Researcher: The target is NEQ179, or possibly one domain of it: MDINEIRRHVMEGKAVIGTNKTLKLLKLGQLSAVVLAKNVPDYIKEDIEYYAKLSNIPVIQVDLFNDELGAALKKRFKVSVVGILK

The starting nanobody, numbered sequentially along its chain, is: QVQLQESGGGLVQAGGSLRLSCAASGTTVSIVHNGWYRQAPGKEREFVAAIYSNDFISYADSVKGRFTISRDNAKNTVYLQMNSLKPEDTAVYYCAVSDRVVPTDKDWDYWGQGTQVTVSS

The predicted pose of the binder on its target:
Amino acid sequence: MDINEIRRHVMEGKAVIGTNKTLKLLKLGQLSAVVLAKNVPDYIKEDIEYYAKLSNIPVIQVDLFNDELGAALKKRFKVSVVGILK
Amino acid sequence: QVQLQESGGGLVQAGGSLRLSCAASGTTVSIVHNGWYRQAPGKEREFVAAIYSNDFISYADSVKGRFTISRDNAKNTVYLQMNSLKPEDTAVYYCAVSDRVVPTDKDWDYWGQGTQVTVSS
Repeated sequence: MDINEIRRHVMEGKAVIGTNKTLKLLKLGQLSAVVLAKNVPDYIKEDIEYYAKLSNIPVIQVDLFNDELGAALKKRFKVSVVGILK
Repeated sequence: QVQLQESGGGLVQAGGSLRLSCAASGTTVSIVHNGWYRQAPGKEREFVAAIYSNDFISYADSVKGRFTISRDNAKNTVYLQMNSLKPEDTAVYYCAVSDRVVPTDKDWDYWGQGTQVTVSS
């Protein structure tokens, strides 16, 4: 999954941004994929991987730091976690 | 040990079609993530398409609407159907698999040897 596709999902309202919201929807089975920034903290990555494995949801870590991912998604804040909605 | 073998590459005229195959052994394509990447001379390897273990499908913008990824579980094979080929699609195409977190193009666990696709104008 490349950054242009991720941005399209965000702009179309087909994604959620942020660790807590992504984890909530992941546990509810409402995601198709999770996207992580390169520098996401290990404890967040491990928590997401645990629940993603339970639901057979791919976790995609992009080669962008959270400031770069935020900018690529047209946000004025850093982005470490994105959930792709079903 | 996981082995991947690409096939179906070749020379084709612009506007033509090719189907690439990635035959896997040592893993089961239905329970892993499967991807296609390509590398043109003098360029970095770039993402083309993926089909994940949950059947989520992803395409690069440059190929969306022209390329289709699919999986045949009985043959343990992943396909890339390439339609409306353009000279800029000329590259070596690689298949890849991973049974864990599927990161960027640098972190897939296993890669094929590649198959050349050349699109003439």

Modeller: Every structure and outcome here is computed, with no laboratory measurement behind it.

Researcher: The first step is H33V, in CDR1, where the binder's His33 rests against target Pro58. What happens?

Modeller: Predicted affinity falls. Val33 makes no lasting contact, probably because it is too short to replace the ring against the proline.

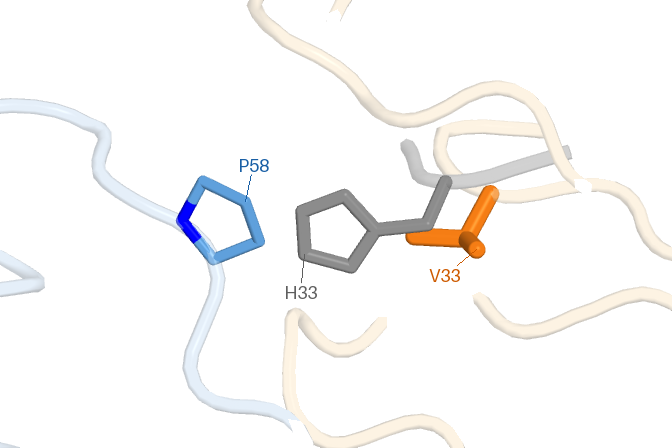
H33V beside target Pro58, with the old side chain gray, the new one orange and target residues blue. Only one of the repeated predictions is pictured each time, with dashes for its possible hydrogen bonds; a bond that most other predictions lack is treated as absent in the text.

Researcher: And N54T, in CDR2? Asn54 hydrogen-bonds to the backbone of target Ser32 and lies against Asn56 and Pro58.

Modeller: It is predicted to bind far worse. Thr54 touches target Asn56 and Ile57 but loses Ser32 and Pro58, suggesting that asparagine's amide and reach matter.

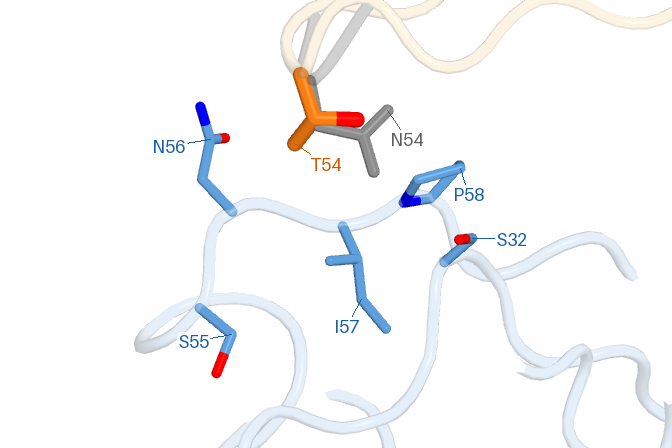
N54T with target Ser32, Asn56, Ile57 and Pro58.

Researcher: What about I57L? This CDR2 isoleucine only grazes target Glu5.

Modeller: The calculation favors it, so it enters the baseline. Leu57 also just grazes Glu5, leaving the gain unexplained by contacts.

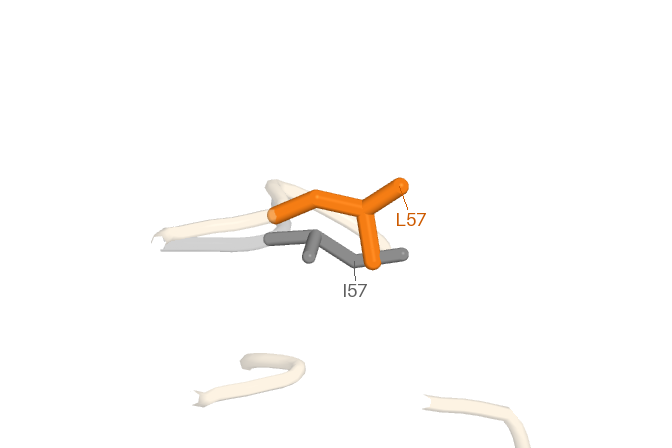
I57L, with no target residue near enough to draw.

Researcher: Y52I replaces a CDR2 tyrosine that hydrogen-bonds to the backbone of target Met1 and covers Pro58 and Ile60.

Modeller: Predicted affinity falls sharply, and the binder cannot be placed reliably. Isoleucine has neither the broad ring nor the hydroxyl, and likely covers this nonpolar patch poorly.

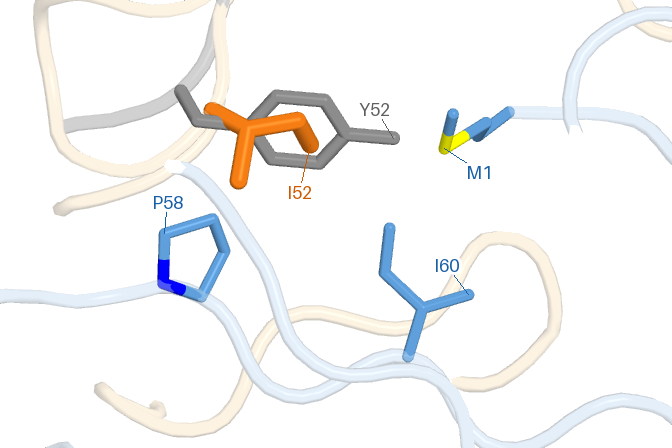
Y52I overlaid on the earlier pose, with target Met1, Pro58 and Ile60.

Researcher: Next door, Ser53 hydrogen-bonds to target Asn56. How does S53D fare?

Modeller: It is strongly disfavored by the calculation. Asp53 keeps that bond, but the binder's His33 leaves target Pro58. The added charge or bulk may shift the fit.

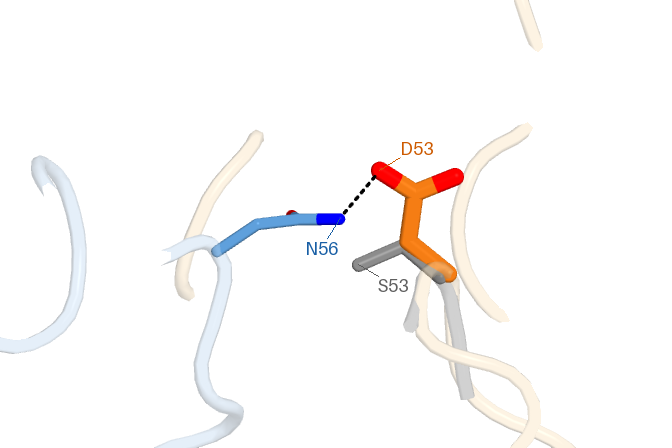
S53D beside target Asn56.

Researcher: Take Y52V+F56S. Tyr52 covers target Pro58 and Ile60 and bonds to Met1, while Phe56, also in CDR2, contacts target Met1, Ser32, Ala33 and Ile84.

Modeller: The pair is predicted to bind much more weakly, with no dependable pose. Removing both rings probably strips away much nonpolar contact, though their shares cannot be separated.

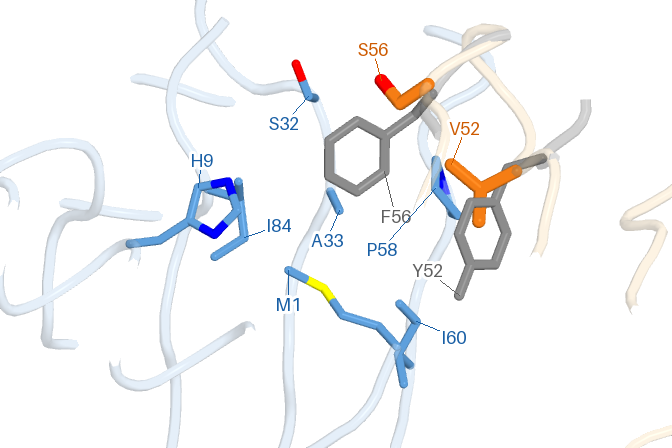
Y52V+F56S overlaid on the earlier pose, with target Met1, Ser32, Ala33, Pro58, Ile60 and Ile84.

Researcher: What does N54E do to the asparagine that meets target Ser32, Asn56 and Pro58?

Modeller: It is predicted to diminish binding greatly, and the placement becomes uncertain. Glutamate is longer and cannot donate a side-chain hydrogen bond. Together with the threonine result, this suggests a specific need for asparagine's shape and amide.

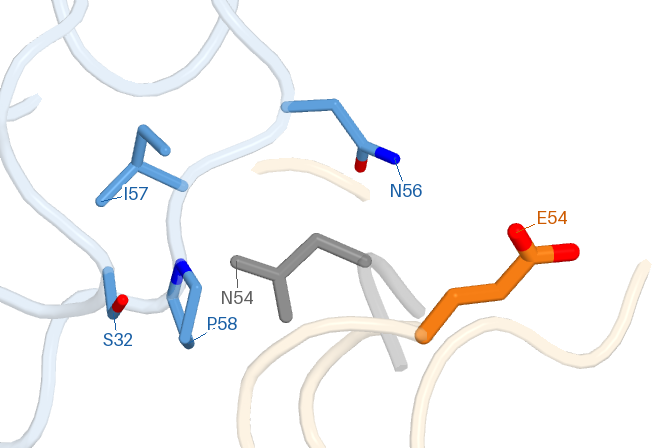
N54E overlaid on the earlier pose, with target Ser32, Asn56, Ile57 and Pro58.

Researcher: In CDR3, Pro103 brushes target Gln61 and Val62. What about P103D?

Modeller: Predicted affinity falls steeply, and no trustworthy pose emerges. A carboxylate may be costly to bury beside this largely nonpolar target strand.

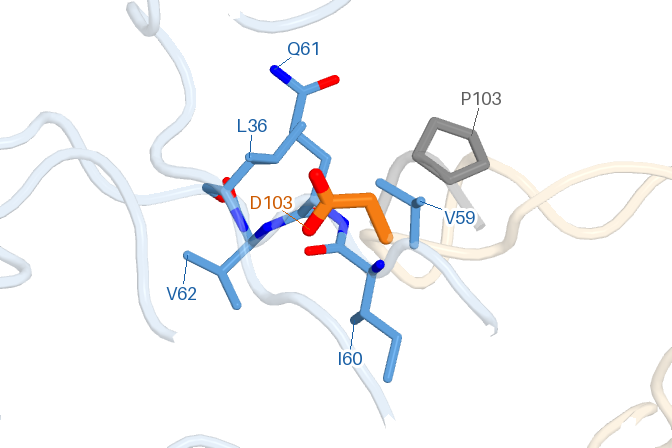
P103D overlaid on the earlier pose, with target Leu36 and Val59 through Val62.

Researcher: S58D+Y59F alters CDR2. Ser58 touches target Met1 and hydrogen-bonds to its backbone and to Glu5, while Tyr59 bonds to Glu5 through its own backbone.

Modeller: This is predicted to bind far worse, without a reliable pose. Asp58 could repel target Glu5, whereas phenylalanine could in principle keep the backbone bond, but neither substitution is isolated.

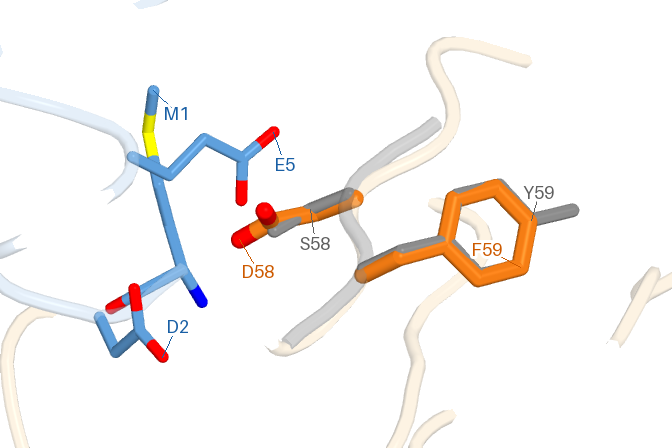
S58D+Y59F overlaid on the earlier pose, with target Met1, Asp2 and Glu5.

Researcher: And D105P, where the CDR3 aspartate only skims target Met1?

Modeller: The calculation disfavors it. Pro105 has no persistent contact. With so little lost directly, proline's restriction of the loop backbone is a possible cause.

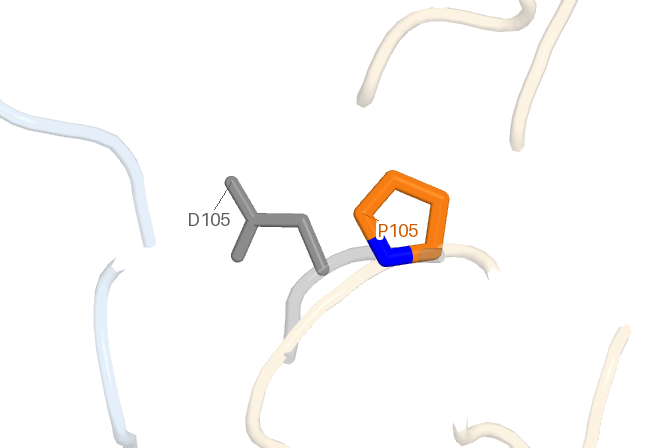
D105P with the old binder overlaid on the new pose and no target residue near enough to draw.

Researcher: Consider V102I+P103V in CDR3. Val102 lightly touches target Val59 and Gln61, and Pro103 brushes Gln61 and Val62.

Modeller: The pair is predicted to boost binding and joins Leu57 in the baseline. Ile102 lies against target Lys45, Glu49 and Val59. Val103 touches target Ile60 and forms backbone hydrogen bonds with Val59 and Gln61. The binder's Val101 also reaches target Ala52, though Tyr52 loses its bond to Met1.

Unlike proline, valine has a backbone NH to donate, and both new residues suit extended strands. Better pairing with the target's strand is plausible, but the credit belongs to the pair.

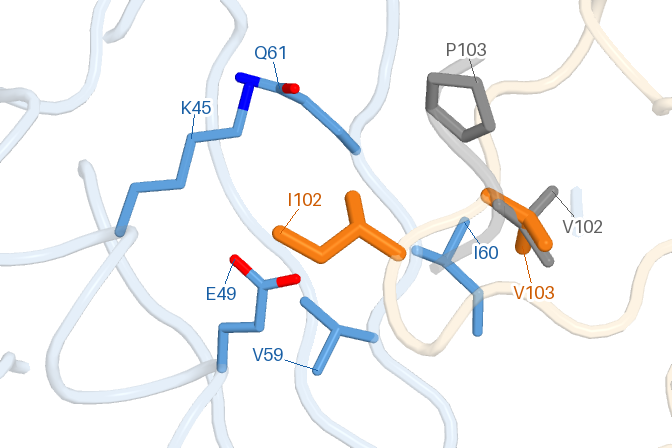
V102I+P103V with the old binder overlaid on the new pose, near target Lys45, Glu49, Val59, Ile60 and Gln61.

Researcher: What of F56L+K106S? Phe56 contacts target Met1, Ser32, Ala33 and Ile84, and Lys106 in CDR3 forms a salt bridge with target Asp63.

Modeller: Predicted affinity is about unchanged, so the baseline stays. Leu56 keeps only Ser32, and the salt bridge disappears. New hydrogen bonds may compensate, from the binder's Tyr52 and Ser58 to target Met1 and from Asp105 to target Gln61.

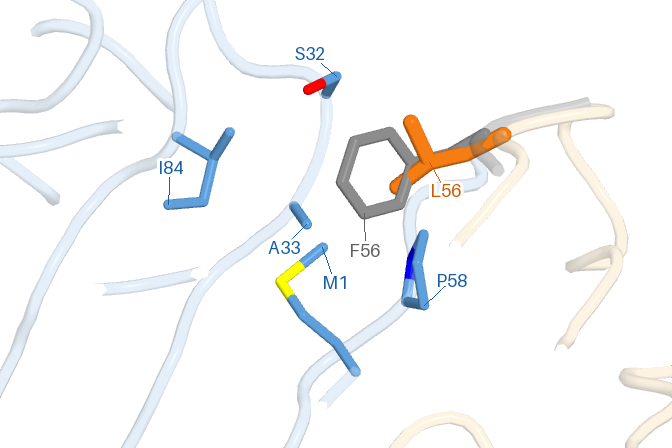
F56L with target Met1, Ser32, Ala33, Pro58 and Ile84.

Researcher: Ser58 now touches target Met1 and hydrogen-bonds to Glu5. How does S58V do?

Modeller: It is predicted to bind much more weakly. Val58 still touches Met1 but has no hydroxyl for Glu5, a likely cost even though the binder's Lys64 gains a salt bridge to that glutamate.

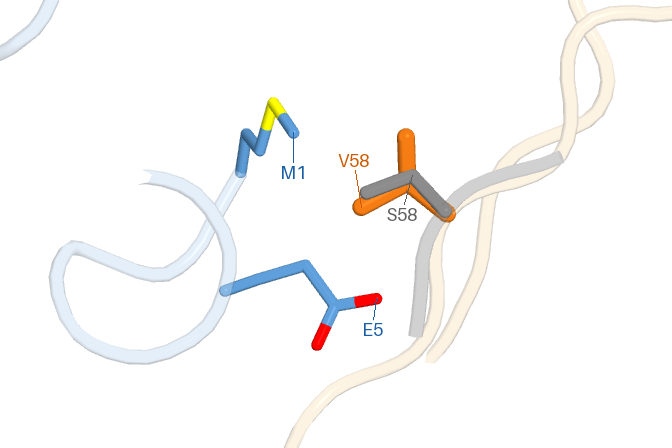
S58V with target Met1 and Glu5.

Researcher: And S58Y, replacing the same serine beside target Met1 and Glu5?

Modeller: Predicted affinity falls a long way. Tyr58 contacts target Met1, Asp2 and Ile60 but loses the Glu5 bond, while the binder's His33, Phe47 and Asn54 each lose a contact. The ring probably forces a rearrangement. All the variants here fit a preference for a small hydrogen-bond donor.

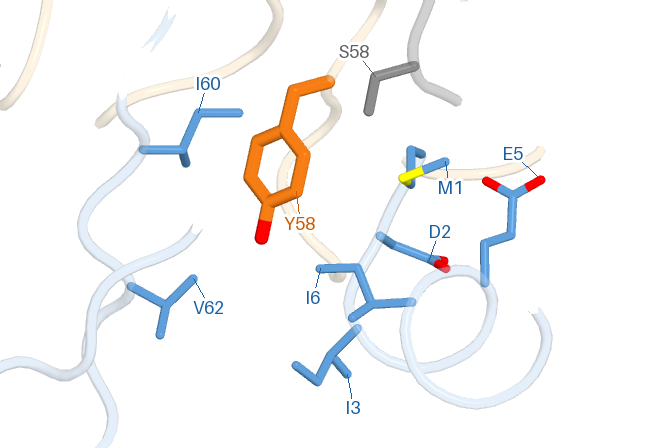
S58Y with target Met1, Asp2, Glu5 and Ile60 among its neighbors.

Researcher: D107N changes a CDR3 aspartate with no lasting target contact. Does it matter?

Modeller: It is predicted to bind more tightly and is carried into the baseline. Asn107 makes no lasting contact either, and Val103 stops touching target Ile60. The contacts do not explain this, though removing a negative charge might act indirectly.

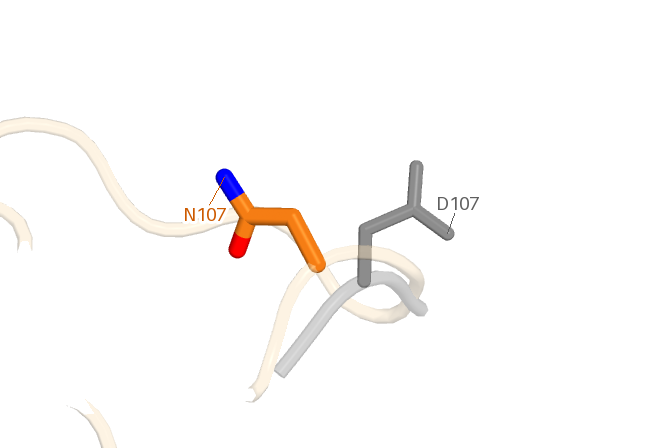
D107N, with no target residue near enough to draw.

Researcher: What about V103A? Val103 pairs through its backbone with target Val59 and Gln61.

Modeller: The calculation strongly disfavors it. Ala103 keeps that pairing, but the binder's Val101 loses target Ala52. Valine's branched side chain may help hold the loop extended, so a backbone NH alone seems insufficient.

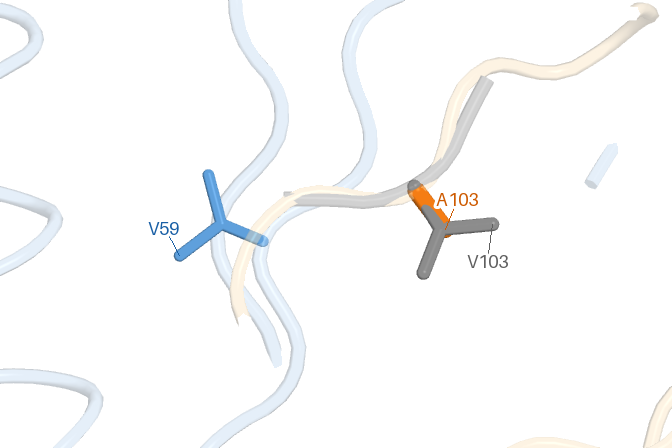
V103A beside target Val59.

Researcher: Which design comes out best overall?

Modeller: The one carrying I57L+V102I+P103V+D107N. It has a confidently modelled interface and is predicted to bind far better than the start.

Its sequence is: QVQLQESGGGLVQAGGSLRLSCAASGTTVSIVHNGWYRQAPGKEREFVAAIYSNDFLSYADSVKGRFTISRDNAKNTVYLQMNSLKPEDTAVYYCAVSDRVIVTDKNWDYWGQGTQVTVSS

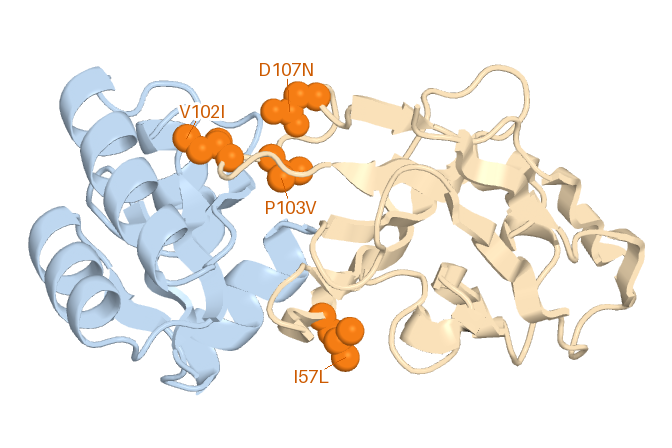
The final complex, with the target pale blue, the binder pale orange and side chains differing from the start as orange spheres.

Researcher: So what does this target want from a binder?

Modeller: The predictions favor CDR3 pairing its backbone with target Val59 and Gln61, using branched nonpolar residues at binder positions 101 to 103. Val101 and Ile102 also lie against the target helix around Glu49.

They favor the rings of His33 and Tyr52 over target Pro58, and short polar side chains for nearby hydrogen bonds: Ser53 to target Asn56, Asn54 to Ser32, and Ser58 to Glu5. In the framework, Phe47 touches target Met1 and Asp61 forms a salt bridge with Arg8, though neither is tested by substitution. Phe56 covers the patch around target Ala33, but leucine is tolerated alongside K106S. Leu57 and Asn107 are preferred for reasons the contacts leave open.

The calculations argue against acidic residues at binder positions 53, 54 and 103, and probably 58. They also disfavor threonine at 54, valine or tyrosine at 58, alanine at 103, proline at 105, and trading the rings at 33 or 52 for smaller aliphatic side chains.